The starting design is a nanobody of 126 residues that sits against a PqqD family protein from Victivallales, at a site where a strand runs beside a helical surface. The effects that follow are structural predictions, plausible but unverified, and both structures and outcomes are computed rather than measured.

The target sequence is MTRAGFSAIYRDEKEIGAILFNAETGESYGLNPVAKAIWEGASAGVGREGIFEMLRQRFAGVPESARNDIDELINMLLNKGFLQNVPENNGGI

The starting nanobody is QVQLVESGGGLVQAGDSLRLSCAASGRTSSIFTMAWFRQAPGKEREFVAAIRSVSGRTYYADSVRGRFTISKDNAKNTVNLRMNSLKSEDTAIYYCAATLQIKLGYPGSPEYYDYWGQGTQVTVSS

In silico complex, binder last:
Amino acid sequence: MTRAGFSAIYRDEKEIGAILFNAETGESYGLNPVAKAIWEGASAGVGREGIFEMLRQRFAGVPESARNDIDELINMLLNKGFLQNVPENNGGI
Amino acid sequence: QVQLVESGGGLVQAGDSLRLSCAASGRTSSIFTMAWFRQAPGKEREFVAAIRSVSGRTYYADSVRGRFTISKDNAKNTVNLRMNSLKSEDTAIYYCAATLQIKLGYPGSPEYYDYWGQGTQVTVSS
Repeated sequence: MTRAGFSAIYRDEKEIGAILFNAETGESYGLNPVAKAIWEGASAGVGREGIFEMLRQRFAGVPESARNDIDELINMLLNKGFLQNVPENNGGI
Repeated sequence: QVQLVESGGGLVQAGDSLRLSCAASGRTSSIFTMAWFRQAPGKEREFVAAIRSVSGRTYYADSVRGRFTISKDNAKNTVNLRMNSLKSEDTAIYYCAATLQIKLGYPGSPEYYDYWGQGTQVTVSS
């Protein structure tokens, strides 16, 4: 599962979208409303399929191919340090 | 801020090949998508091709698919358009475009892009 990267700074721009900033690298990106929703889900630990279902509930006309776009975006955000992988609790202590 | 400078335009014969380059400077590490558009006299600006900076995924207009190839040189922060089998219909000013905004979906609309170059003329004579 994923959460926000250690250096990630998020600014909510409401209905316009959001801004992500990496304090370690200085890189920033704007997020449109759909990309913002994906960020919110992934940073809260929602899996890719759960994000896809959330998009279909929130936005009109989300095609099956959006699964590929979600995957590409999450991988890009991991690569750039805006997200990080965290271990799941598999019945441990 | 990002600055884009196109080069490689010129006059060629139908059937020839030509390579356009777009050099990016400024906040280039934050570019999400780069693209080529073109505009012929009396027509609206038309999508040609796009490339995602990180994934390398490419998109092409149907009119150029199989003839044009978009590629990116990450070390030089350049995007190239190799144009093969040029036709008179390819005559236009070619514009480089970029966005720093992460957006899903098809990147073929001009409003997708925040930064534009000044353009380079391509003329294909028969």

Residues are numbered sequentially along each chain, not by an antibody scheme. The binder's CDR3 pairs its backbone with target Gly30 and Asn32 and sets Ile102 and Leu104 against largely nonpolar side chains. CDR1 follows the target strand from Glu27 to Tyr29, while CDR2 meets a helix bearing Asp69, Glu72 and Met76. This design is the first baseline, and each round's changes are made to the baseline of the moment and judged against it.

The first round changes phenylalanine 32 to asparagine, glutamine 101 to histidine and isoleucine 102 to leucine. Phe32 rests on target Tyr29, Gln101 lies along target Gly30 to Asn32, and Ile102 nestles among target Tyr29, Leu31, Ala35, Leu73 and Met76. The variant ranks far worse and has no reliable placement. Losing a ring and reshaping a surrounded side chain could both cost packing, but their effects cannot be separated.

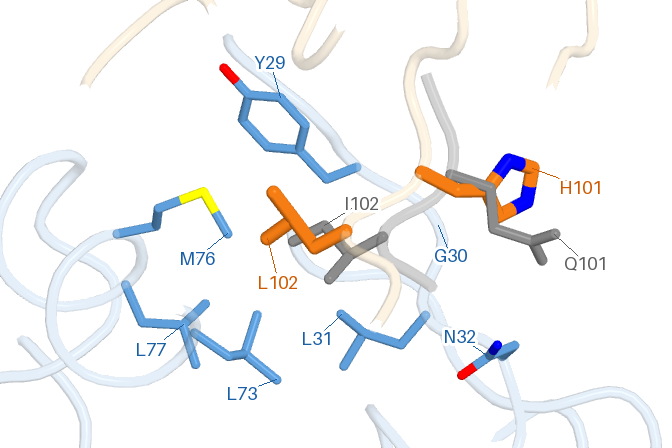
Isoleucine 102 to leucine and glutamine 101 to histidine near target Tyr29 to Asn32, Leu73 and Met76, with old side chains gray, new ones orange and target residues blue. In every panel, a dashed line is a polar contact in that particular model; the text counts only contacts that most of the models share.

Round two changes leucine 100 to arginine, isoleucine 102 to threonine and leucine 104 to tyrosine. Leu100 pairs its backbone with target Gly30, Ile102 occupies its nonpolar patch, and Leu104 touches target Ala35, Ile38 and Asp69. The calculation strongly disfavors the combination. No dependable pose emerges, perhaps because every change brings a polar group into a loop that relies on hydrophobic contact.

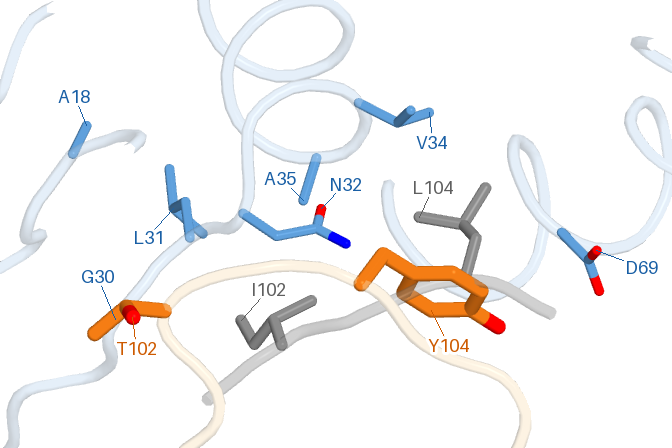
Leucine 104 to tyrosine and isoleucine 102 to threonine, laid onto the baseline pose near target Leu31, Val34, Ala35 and Asp69.

Next come serine 55 to alanine, leucine 100 to glycine and leucine 104 to phenylalanine. Ser55 hydrogen-bonds to target Glu72, while the leucines meet target Gly30 and the surface around Ile38, respectively. This variant underperforms in silico, and its position is uncertain. The missing hydroxyl, a more flexible backbone or the bulkier ring could each contribute.

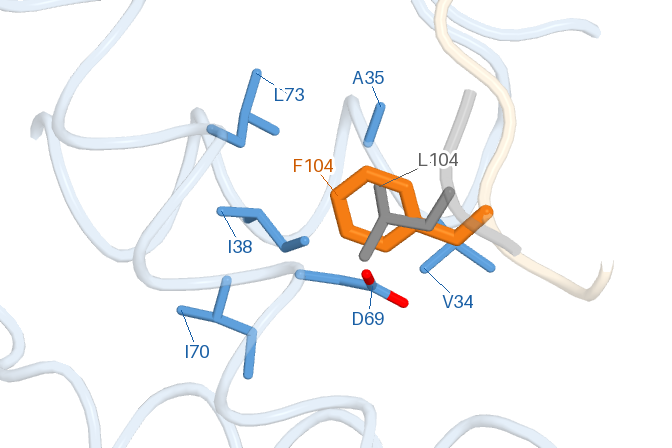
Leucine 104 to phenylalanine among target Val34, Ala35, Ile38, Asp69 and Leu73.

Round four changes only glutamine 101 to leucine, where the old side chain lies against target Gly30, Leu31 and Asn32. The ranking is essentially unchanged, and the baseline stays. Leucine covers the same residues, while binder Ser29 loses its packing against target Glu27. The glutamine amide appears dispensable.

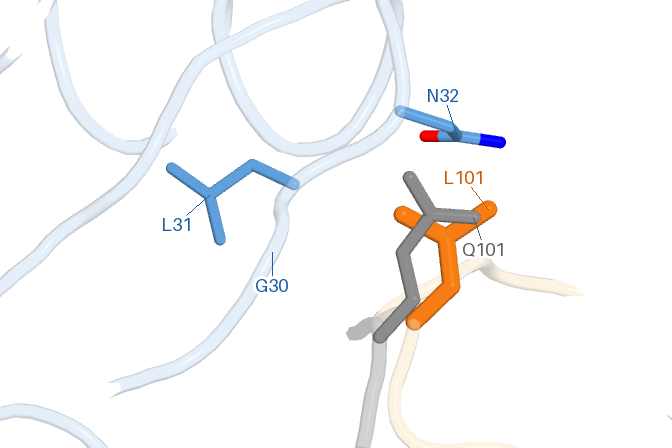
Glutamine 101 to leucine beside target Gly30, Leu31 and Asn32.

The fifth round combines serine 30 to asparagine, isoleucine 102 to leucine and leucine 104 to arginine. Ser30 hydrogen-bonds to the backbone of target Ser28, and the CDR3 residues cover the surface around target Ala35. Together the changes are expected to reduce affinity greatly. The model finds no convincing arrangement; a charge beside target Ile38 is one possible cause among several.

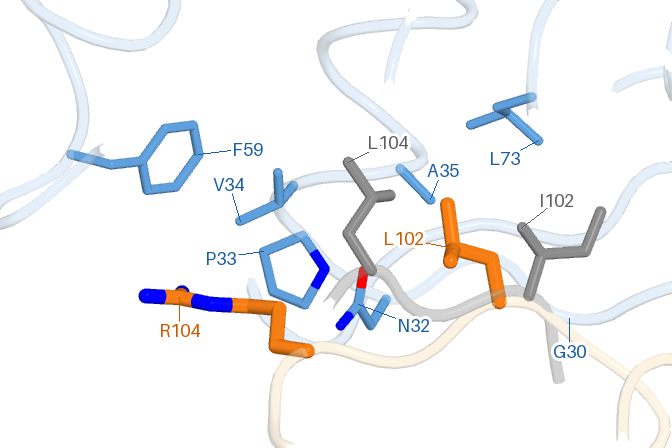
Isoleucine 102 to leucine and leucine 104 to arginine, laid onto the baseline pose near target Asn32, Val34, Ala35, Phe59 and Leu73.

Round six changes serine 29 to phenylalanine, phenylalanine 32 to lysine and lysine 103 to glycine. Ser29 touches target Glu27 and forms a backbone hydrogen bond with Tyr29, Phe32 leans on that tyrosine, and Lys103 contacts target Asn32. The result ranks much worse, with no trustworthy pose. Trading away the ring at 32 while loosening CDR3 may weaken both loops' hold.

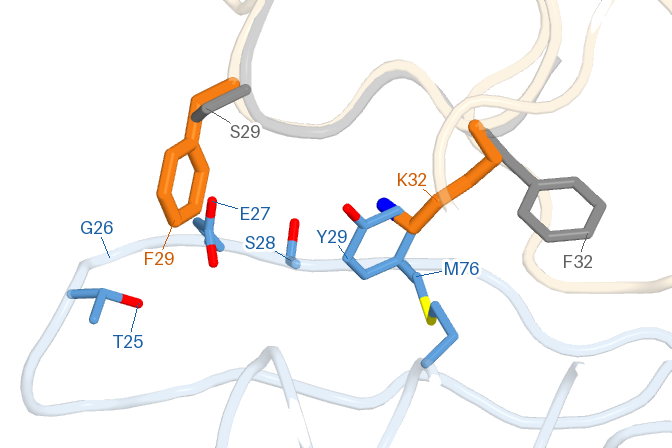
Serine 29 to phenylalanine and phenylalanine 32 to lysine, laid onto the baseline pose near target Glu27, Ser28, Tyr29 and Met76.

In round seven the changes are serine 30 to asparagine, phenylalanine 32 to arginine and glycine 108 to threonine. The first two sit against target Ser28 and Tyr29, whereas Gly108 has no lasting contact. The variant underperforms badly in silico and cannot be placed with confidence. Every polar replacement of Phe32 so far has fared poorly, though always alongside other changes.

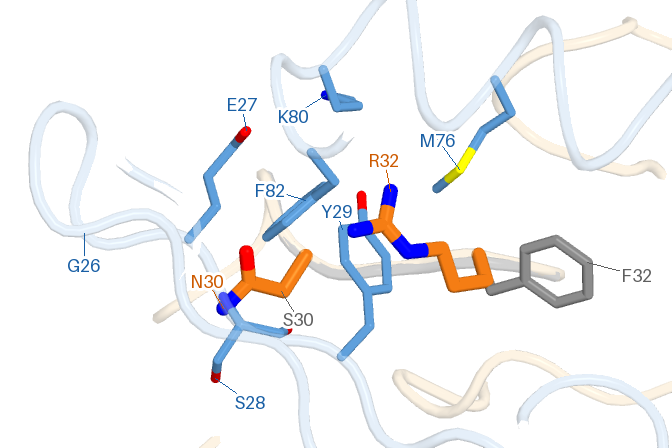
Serine 30 to asparagine and phenylalanine 32 to arginine, laid onto the baseline pose near target Ser28, Tyr29, Met76 and Lys80.

Round eight changes serine 55 to asparagine, replacing the hydroxyl that bonds to target Glu72. The calculation disfavors it. Asparagine only grazes the glutamate, and binder Ser29 and Gln101 lose their packing against target Glu27 and Asn32, respectively. The short serine probably places its donor at a distance that the longer amide cannot match.

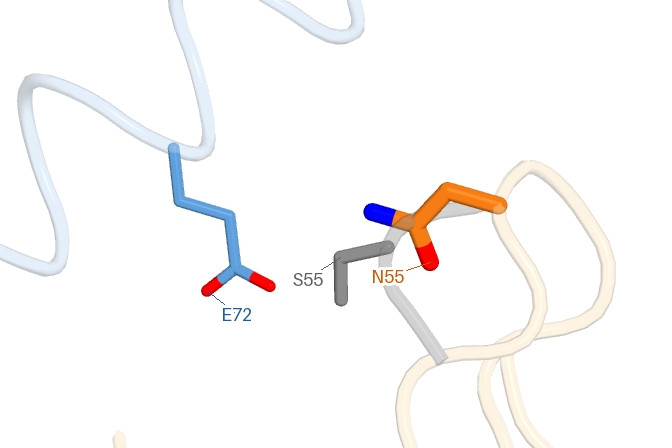
Serine 55 to asparagine beside target Glu72.

The ninth round changes isoleucine 31 to proline in CDR1, where the isoleucine just brushes target Tyr29. This is expected to enhance affinity, and the variant becomes the baseline. Proline makes no persistent contact, but its neighbors shift. Binder Ser29 now bonds to the target Ser28 backbone and lies against Tyr29, while binder Ser30 takes over the backbone bond to Tyr29. Binder Gln101 loses touch with target Asn32. The benefit is presumably indirect, through the shape of a more constrained loop.

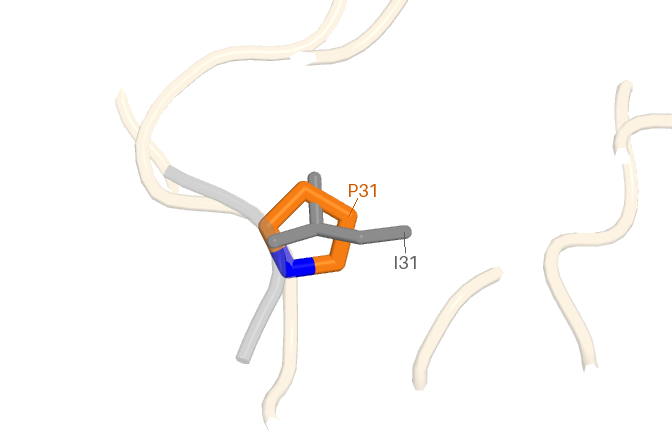
Isoleucine 31 to proline, with no target residue close enough to be drawn.

Round ten changes arginine 57 to serine. The arginine, in CDR2, forms salt bridges with target Asp69 and Glu72. The variant ranks worse. Serine scarcely reaches Glu72, and probably lacks both the length and the charge to complement this acidic stretch of helix.

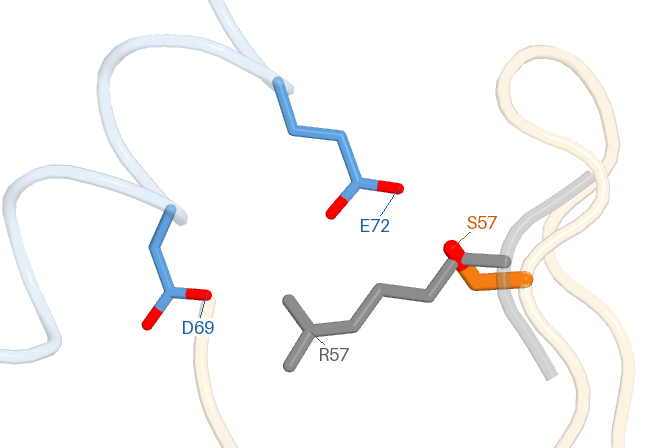
Arginine 57 to serine opposite target Asp69 and Glu72.

Round eleven joins serine 30 to asparagine and valine 54 to serine with arginine 57 to serine. In this baseline Ser30 bonds to target Tyr29 and Lys80, Val54 rests on target Met76 and Asn79, and Arg57 holds its salt bridges. The set is heavily disfavored by the calculation, and no clear pose results. The drop exceeds that for Ser57 alone, suggesting a further cost at position 30, 54 or both.

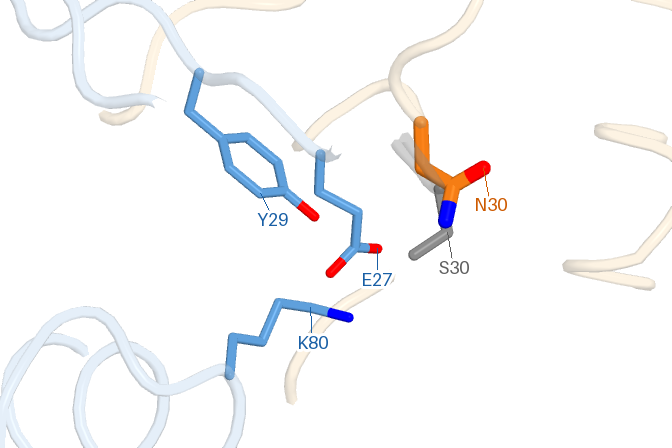
Serine 30 to asparagine near target Glu27, Tyr29 and Lys80.

Round twelve changes arginine 57 to glutamate, at the position paired with target Asp69 and Glu72. The change is expected to reduce affinity sharply, and the binder has no well-defined position. Repulsion between carboxylates would explain why reversing the charge costs more than removing it.

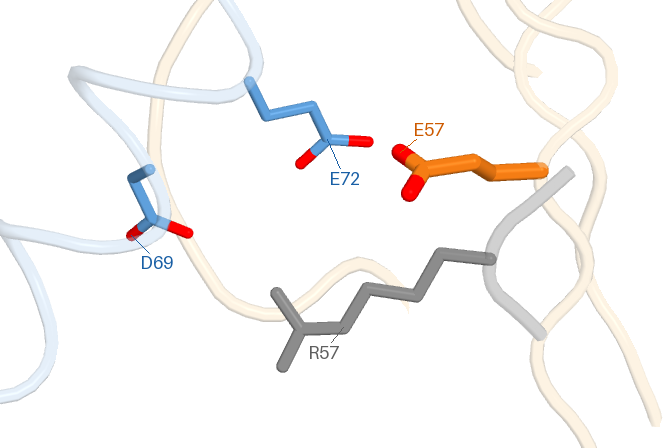
Arginine 57 to glutamate opposite target Asp69 and Glu72.

Round thirteen returns to glutamine 101 to leucine, now with Pro31 present and the glutamine resting only on target Gly30. The variant outperforms the baseline in silico and replaces it. Leucine spans target Gly30, Leu31 and Asn32. It likely helps here because it restores contact that glutamine still supplied in round four.

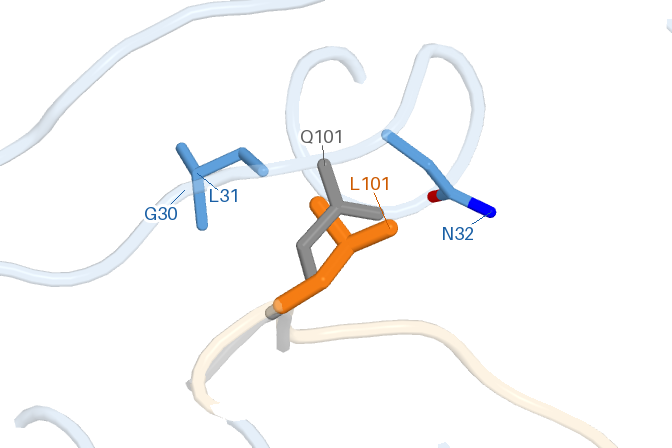
Glutamine 101 to leucine along target Gly30, Leu31 and Asn32.

Round fourteen changes serine 29 to arginine, phenylalanine 32 to tyrosine and leucine 100 to serine. Ser29 engages target Glu27 to Tyr29, Phe32 lightly touches target Tyr29 and Met76, and Leu100 lies on target Tyr29 while pairing with Gly30. The combination ranks worse. Tyr32 settles against target Tyr29 and Ser100 keeps the backbone pairing, but Arg29 only skims target Ile19, Ser28 and Gly30. Binder Ser30 loses hydrogen bonds to target Tyr29 and Lys80, and binder Arg52 loses contact with target Glu72, which suggests a less snug seating overall.

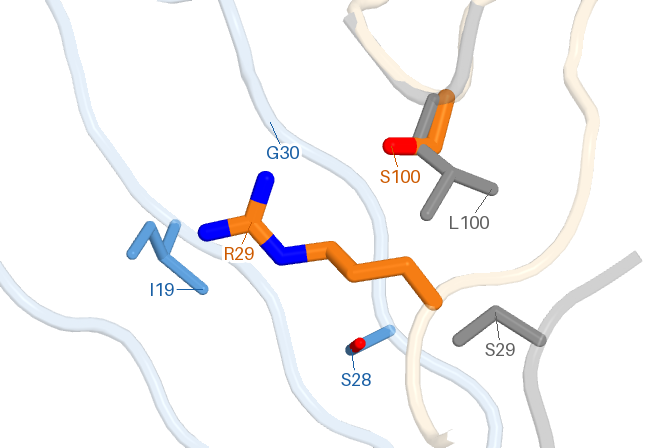
Serine 29 to arginine and leucine 100 to serine near target Ile19, Ser28 and Gly30, with the old binder laid onto the new pose.

Round fifteen combines serine 29 to arginine, proline 31 to isoleucine and leucine 100 to serine. Ser29 and Leu100 lie along the target strand as before, and Pro31 has no regular partner. The calculation favors this variant, which becomes the baseline. Arg29 lies against target Glu27 and forms a backbone bond with Tyr29, Ile31 grazes that tyrosine, and Ser100 stays paired with target Gly30. Binder Ser30 trades target Tyr29 and Lys80 for the Ser28 backbone, and binder Phe32 sits firmly on Tyr29 again. Since the previous variant also carried Arg29 and Ser100, their value seems to depend on position 31, 32 or both.

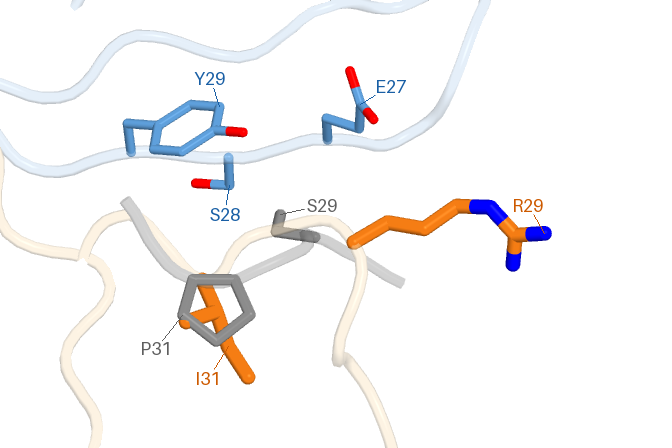
Serine 29 to arginine and proline 31 to isoleucine along target Glu27, Ser28 and Tyr29.

Round sixteen changes serine 30 to asparagine, serine 100 to leucine and leucine 101 to glutamine. The serines bond to the backbone of target Ser28 and Gly30, respectively, and Leu101 covers target Gly30 to Asn32. The variant ranks far worse. Asn30 preserves its bond, but Leu100 loses the backbone pairing and Gln101 rests only on Gly30. Binder Arg52 gains a salt bridge to target Glu72 and binder Leu104 reaches target Val34, apparently too little to offset a looser hold on the strand.

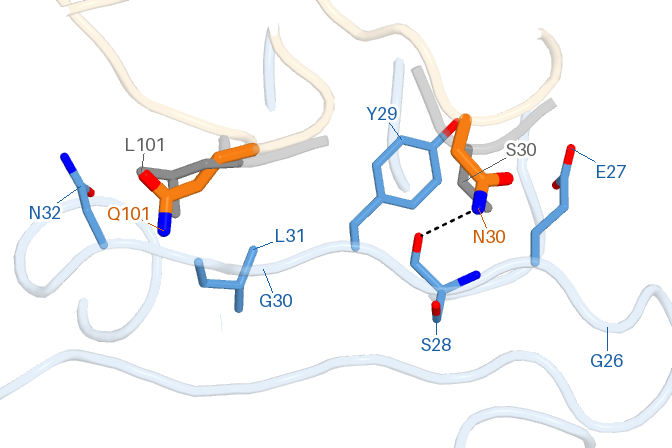
Leucine 101 to glutamine and serine 30 to asparagine along target Gly26 to Asn32.

Round seventeen changes isoleucine 102 to methionine, amid target Tyr29, Leu31, Ala35, Leu73 and Met76. It underperforms in silico. Methionine keeps the backbone bonds and reaches target Leu77, but gives up Ala35 and Met76. A branched side chain probably fills the width of this patch better than a long, flexible one.

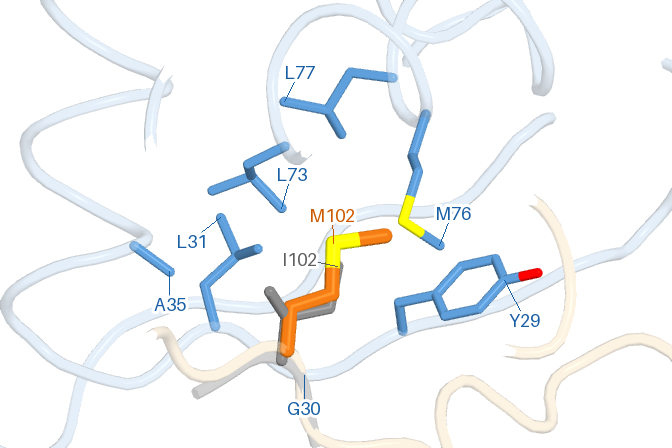
Isoleucine 102 to methionine among target Tyr29, Leu31, Ala35, Leu73, Met76 and Leu77.

Round eighteen makes the single change serine 100 to leucine, where the backbone pairs with target Gly30. It is expected to reduce affinity greatly. The pairing disappears, leucine makes only glancing contact with target Tyr29 and Gly30, and binder Phe32 leaves target Met76. Earlier designs with Ser29 held this pairing with leucine, so the need for a smaller residue may be tied to Arg29.

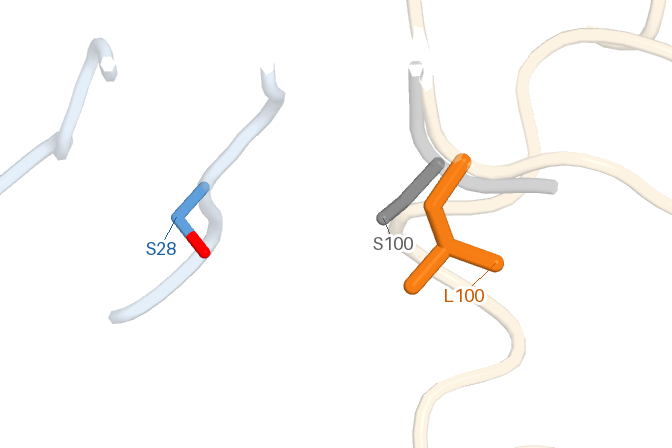
Serine 100 to leucine near target Ser28.

The best design is therefore that of round fifteen. It carries Arg29, Ser100 and Leu101, with position 31 back to isoleucine. It ranks far better than the start, and its interface is predicted with confidence.

Its sequence is QVQLVESGGGLVQAGDSLRLSCAASGRTRSIFTMAWFRQAPGKEREFVAAIRSVSGRTYYADSVRGRFTISKDNAKNTVNLRMNSLKSEDTAIYYCAATSLIKLGYPGSPEYYDYWGQGTQVTVSS

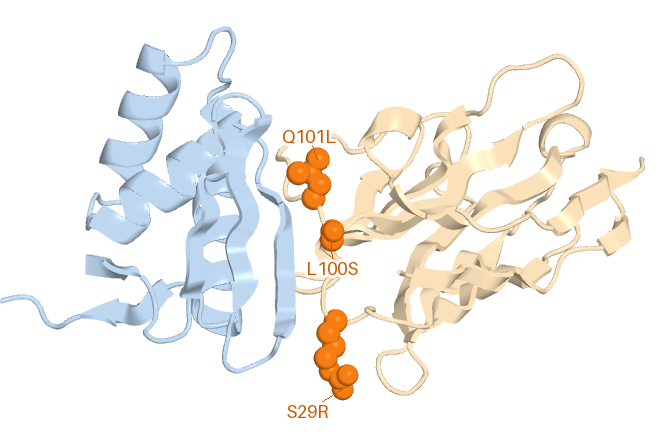
The whole final complex, with the target pale blue, the binder pale orange and the side chains that differ from the start as orange spheres.

Against this target, the predictions favor a CDR3 whose backbone pairs with target Gly30 and Asn32. Branched Ile102 fills the nonpolar patch, Leu101 covers the strand, and Leu104 lies against target Ile38 and Leu73. Position 100 is better as serine than leucine when Arg29 is present. In CDR2, the acidic helix calls for a short hydrogen-bond donor at 55 and a long positive side chain at 57, with Val54 resting on target Met76. In CDR1, the favored arrangement has Arg29 and Ser30 along the strand and Phe32 against target Tyr29 and Met76, although the case for keeping Ser30, Phe32, Val54 and Leu104 rests only on combined changes. The predictions argue against serine or, above all, an acid at 57, asparagine at 55, methionine at 102, and any combination that pulls the CDR3 backbone away from the target strand.